Side-chain substitutions in a nanobody against a stress-response A/B barrel protein

The target, a stress-response A/B barrel domain-containing protein from leotiomyceta: MASKQIHRVTMFKIPSPVDQKRLIDLYRGLPDRALKDGKRYILSAAVGPTFDDARNQGYTLAAFTMFETEDDMKYYDEQCSEHAEIKKLARSLQIPKPMMVYFQNAL

The starting nanobody: QVQLQESGGGLVQAGGSLRLSCVASGRTSDLNGMVWFRQAPGKERKFVAAIDDEDIYYAESVKGRFTISRDNAKNTVHLQMNSLKPEDTAVYYCHSRGYSSDDQYWGKGTQVTVSS

The site comprised two stretches of the target, one running from loop residues Pro15 and Ser16 into a helix bearing Pro17, Val18, Asp19, Lys21 and Arg22, the other including helical Leu89, Ser92 and Leu93 and loop residue Gln94. Numbering is sequential along each chain and follows no antibody scheme. All structures and binding changes were predicted by a model, not measured.

In the starting nanobody, framework Phe37 lay against the target's Pro15 and Ser16, and Phe47 against Pro17. The binder's CDR2 loop gathered Asp52, Glu54, Asp55 and Tyr57 around target Lys21, while Arg97 of CDR3 spanned both stretches. Each candidate was built on the best design so far, called the template, and compared with it.

The first candidate, Asn32→Gly + Asp55→Glu, came out behind in the prediction. Binder Asn32 had only grazed target Val18 and Arg22, and glycine made no lasting contact. Glu55 still touched target Lys21, but the lysine lost its salt bridges to positions 52, 54 and 55 and its hydrogen bond to Tyr57. The longer acid may have disturbed this cluster, although neither substitution was tested alone.

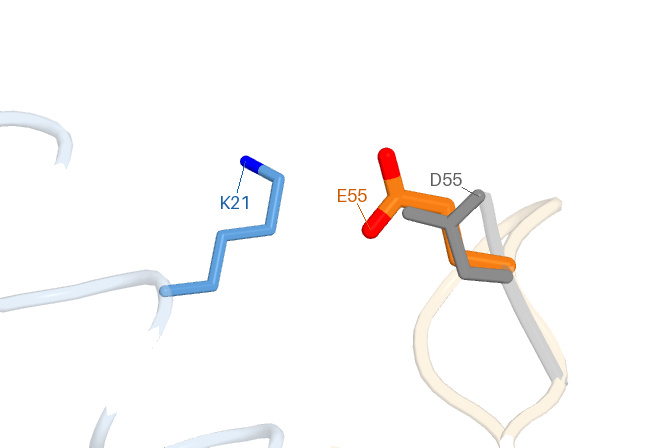
Asp55→Glu beside target Lys21, with the old side chain in gray, the new one in orange and the target in blue. Here and below, any dashes link polar atoms that lie close in one sampled model; the discussion ignores those that don't recur across predictions.

Tyr57→Arg was predicted to weaken binding greatly. The tyrosine had rested on target Pro17 and hydrogen-bonded to Lys21; with arginine, the model could not place the nanobody reliably. Losing the ring and bringing a positive charge near the lysine were both plausible causes.

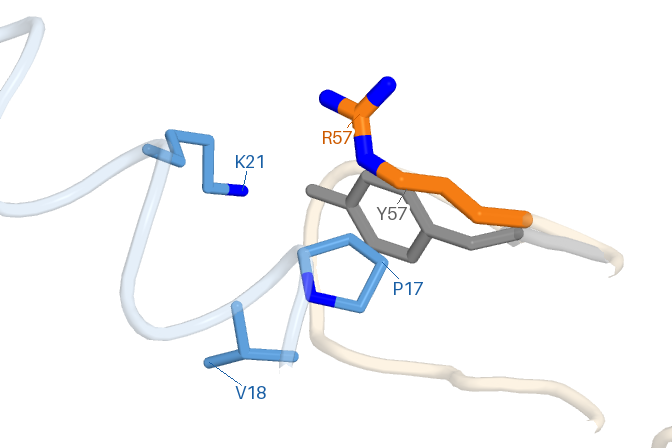
Tyr57→Arg laid onto the template's pose, with target Pro17, Val18 and Lys21.

With Asn32→Ser + Asp55→Pro, computed binding fell steeply, and no dependable structure emerged. Proline could not replace the salt bridge from Asp55 to target Lys21 and may also have distorted the loop, but its effect could not be separated from that of Ser32.

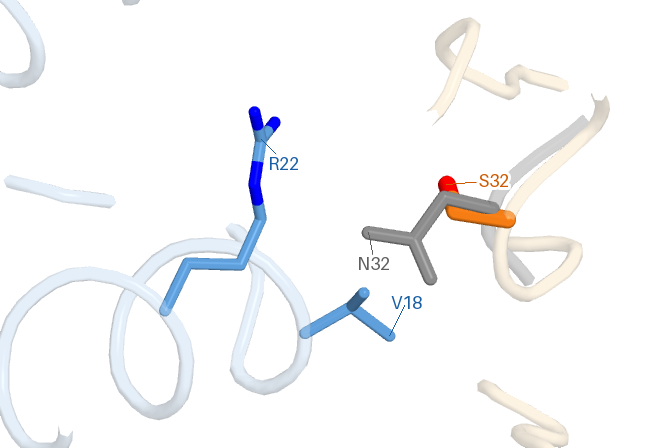
Asn32→Ser near target Val18 and Arg22.

Asp102→Ser came out ahead in the prediction and entered the template. The aspartate had only skimmed target Ser92 and Gln94, whereas serine settled against Ser92 and used its backbone to hydrogen-bond to Gln94. A small neutral side chain costs less to withdraw from water than a carboxylate, which may have allowed the closer fit.

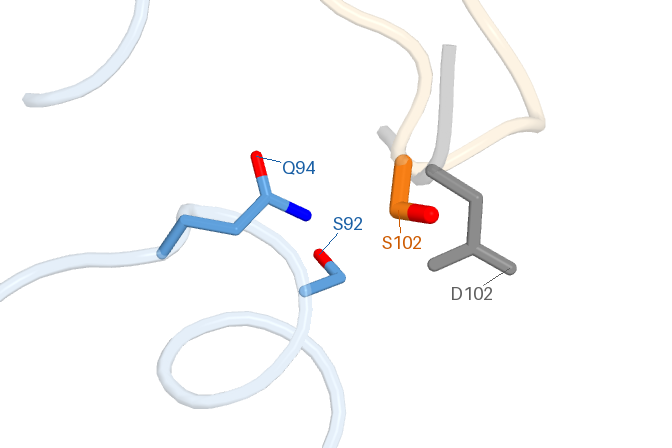
Asp102→Ser with target Ser92 and Gln94.

Gln104→Pro was predicted to strengthen binding further and was also kept. A hydrogen bond to target Gln94 gave way to simple packing, while binder Ser102 gained hydrogen bonds to target Arg22 and Ser92. Proline restricts the backbone, so it may have helped by positioning that nearby serine.

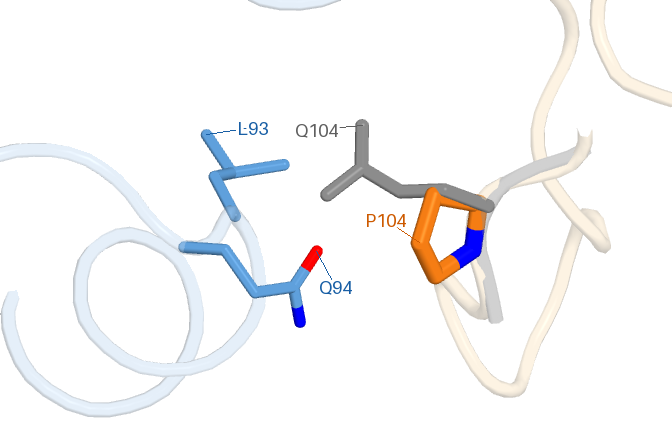
Gln104→Pro with target Leu93 and Gln94.

Asp52→Phe sent computed binding sharply down. Aspartate had formed a salt bridge with target Lys21, and the candidate had no trustworthy binding arrangement. The substitution removed a complementary charge and probably crowded the neighboring helix.

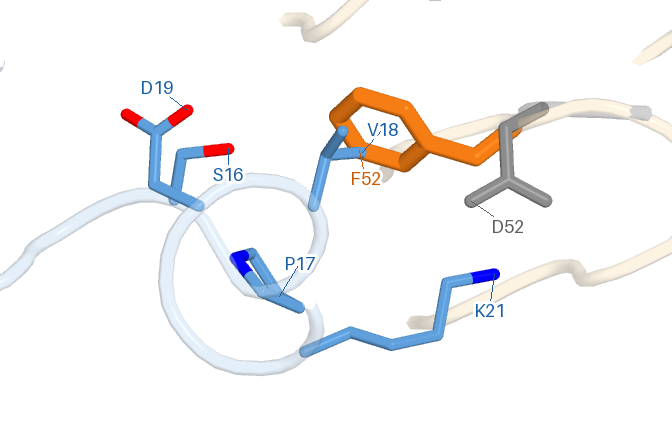
Asp52→Phe laid onto the template's pose, with target Ser16 through Asp19 and Lys21.

Computed binding went up with Tyr57→Trp + Gly98→Asn, and both substitutions joined the template. Tryptophan gave up the tyrosine's hydrogen bond but spread across target Pro17, Val18 and Lys21. Asn98 lightly brushed target Arg22, where glycine had made no stable contact. The broader ring seemed the likelier contributor, though the pair left this unresolved.

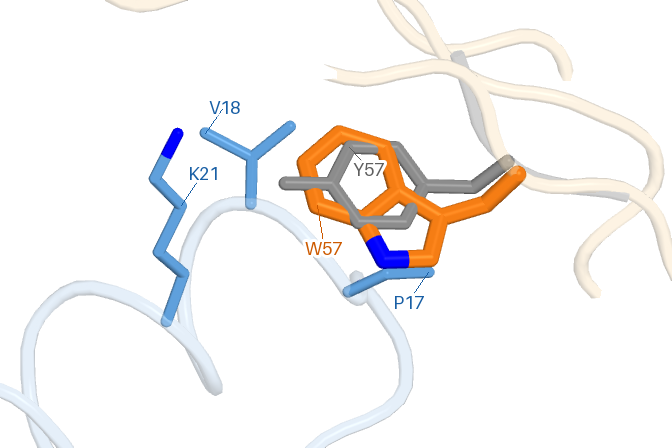
Tyr57→Trp with target Pro17, Val18 and Lys21.

Trp57→Arg + Ser102→Ile came out far behind in the prediction, with the nanobody's placement uncertain. The pair removed both the aromatic cover over target Pro17 and Val18 and the hydroxyl that bonded to target Arg22 and Ser92. Arginine at 57 had already fared badly alone, so little could be concluded about isoleucine.

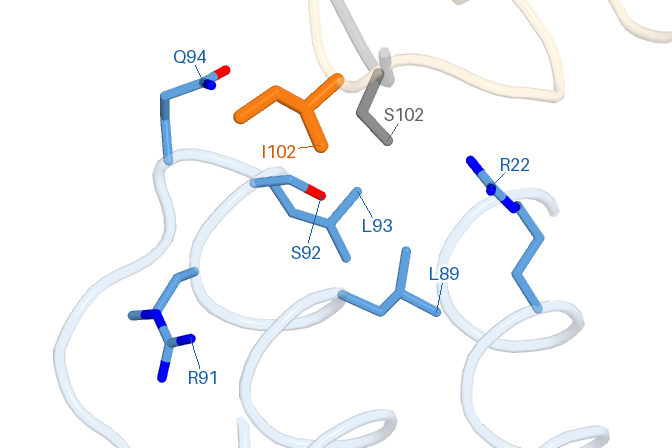
Ser102→Ile laid onto the template's pose, among target residues including Arg22, Ser92, Leu93 and Gln94.

Glu54→Gln left computed binding about level, and the template kept its glutamate. The salt bridge to target Lys21 became a hydrogen bond. With binder Asp52 and Asp55 still supplying charge, a neutral polar partner at 54 apparently sufficed.

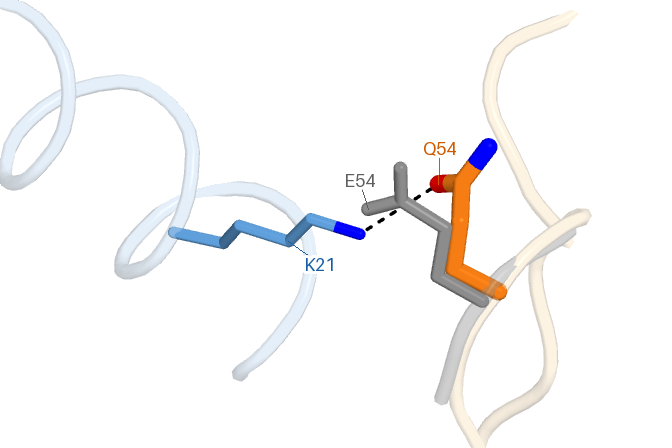
Glu54→Gln beside target Lys21.

Arg97→Tyr was predicted to weaken binding severely. Arginine had lain along target Asp19 and Leu93, forming a salt bridge with Asp19 and hydrogen bonds to Gln94 and the Leu93 backbone. Tyrosine instead met target Val18 and Arg22, hydrogen-bonding to the latter, and binder Ser102 lost its hold on target Ser92. The ring seemed unable to tie the two stretches together as the long, charged arginine had.

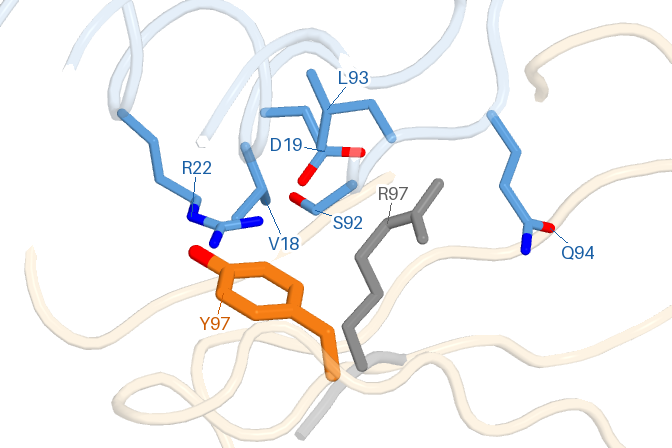
Arg97→Tyr with target Val18, Asp19, Arg22 and Ser92 through Gln94.

For Ala50→His + Trp57→Tyr, computed binding dropped a long way, and the model found no convincing complex. Binder Ala50 had sat just within reach of target Pro17 and Val18. Because earlier templates had accommodated Tyr57, crowding by histidine was the stronger suspect, although the broad contact of Trp57 was also sacrificed.

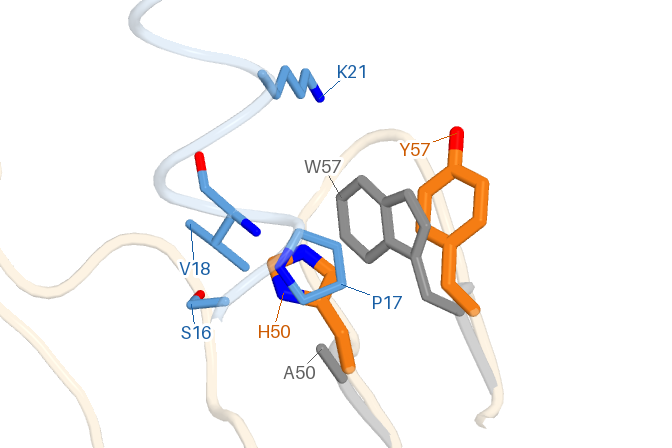
Ala50→His + Trp57→Tyr laid onto the template's pose, with target Ser16, Pro17, Val18 and Lys21.

Arg97→Trp finished far behind the template in the prediction. Tryptophan leaned on target Val18 and Arg22, replacing none of arginine's polar bonds, and the nanobody shifted on the target. Binder Tyr99 and Ser102 lost their hydrogen bonds to Arg22, and new framework contacts from Arg45 and Phe47 evidently did not compensate.

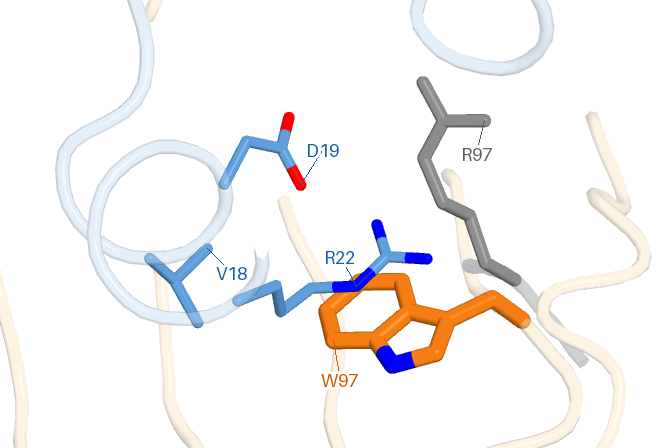
Arg97→Trp with target Val18, Asp19 and Arg22, the template laid onto the candidate's pose.

Ser102→Asn made little difference to predicted binding and was not adopted. Asparagine preserved the hydrogen bonds to target Arg22 and Ser92 and also touched Leu93. Since it resembles the original aspartate in size, the result suggested that serine's advantage had owed more to neutral hydrogen bonding than to smallness.

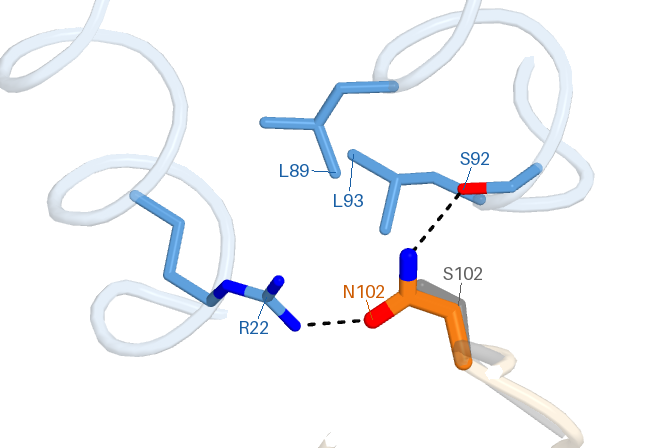
Ser102→Asn with target Arg22, Leu89, Ser92 and Leu93.

Ala50→Ile lowered computed binding greatly and left the nanobody without a well-defined position. Alanine's slight contact with target Pro17 and Val18 therefore did not appear to mark a cavity that could be filled. As in the histidine candidate, there was probably too little room for a larger side chain.

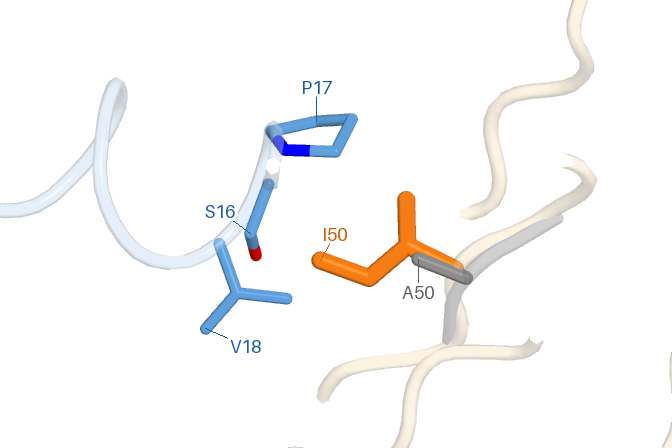
Ala50→Ile laid onto the template's pose, with target Ser16, Pro17 and Val18.

A large loss of binding was predicted for Glu54→Met + Asn98→Trp, with no reliable structure to explain it. Methionine lacked the polar group that glutamate or glutamine had offered target Lys21, and tryptophan added considerable bulk near target Arg22. Either or both could have been responsible.

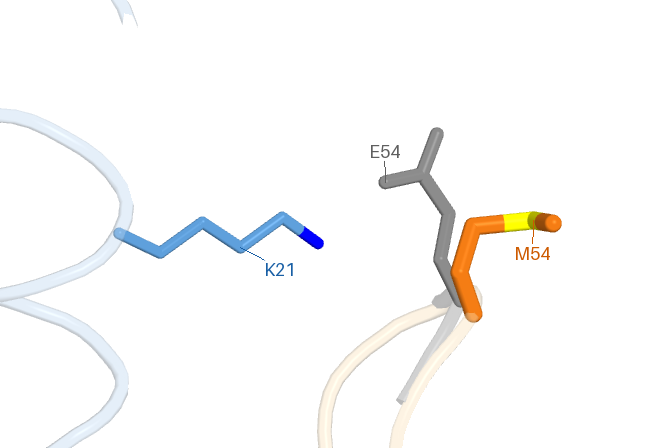
Glu54→Met laid onto the template's pose, beside target Lys21.

Pro104→Tyr came out roughly even in the prediction, so proline stayed. Tyrosine lay against target Gln94, which proline by now scarcely reached. Binder Arg97 and Tyr99 gained hydrogen bonds to the target backbone, but Ser102 lost its bonds to target Arg22 and Ser92, and the Tyr99 backbone released Arg22. The gains and losses appeared to cancel.

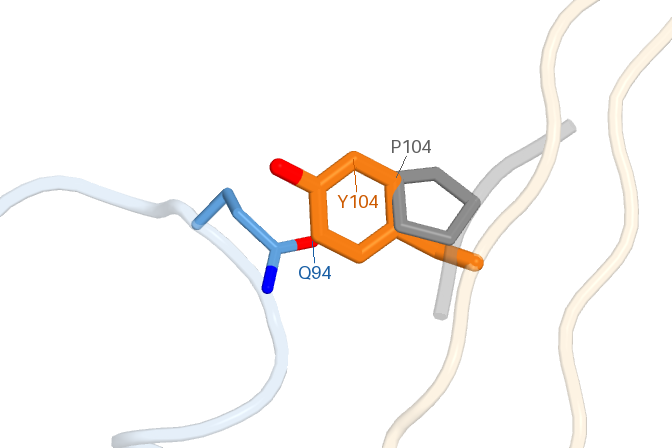
Pro104→Tyr beside target Gln94.

The best design carried Tyr57→Trp + Gly98→Asn + Asp102→Ser + Gln104→Pro. It came out far ahead of the starting nanobody in the prediction, with a confidently modelled interface.

Its sequence: QVQLQESGGGLVQAGGSLRLSCVASGRTSDLNGMVWFRQAPGKERKFVAAIDDEDIWYAESVKGRFTISRDNAKNTVHLQMNSLKPEDTAVYYCHSRNYSSSDPYWGKGTQVTVSS

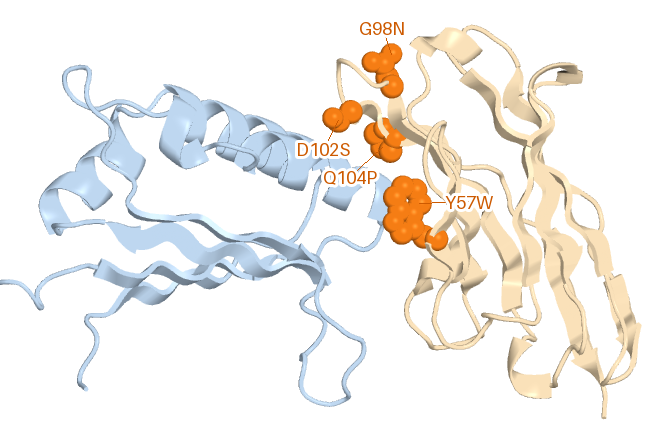
The final complex, with the target in pale blue, the binder in pale orange and the side chains that differ from the start as orange spheres.

Taken together, the predictions favored a binder that surrounded target Lys21 with aspartates at 52 and 55 and glutamate or glutamine at 54. They favored nonpolar cover for the target's Pro15 to Val18 segment, supplied by binder Val35, Phe37, Phe47 and an aromatic ring at 57, tryptophan in the best design, with a small alanine at 50. In CDR3 they favored Arg97 linking target Asp19 to Leu93 and Gln94, a neutral hydrogen-bonding serine or asparagine at 102 facing target Arg22 and Ser92, and proline or tyrosine at 104. They argued against bulk at binder position 50, phenylalanine at 52, arginine at 57 and aromatic replacements for Arg97. Changes at 55, methionine at 54, tryptophan at 98 and isoleucine at 102 were less certain liabilities, having been tried only in pairs.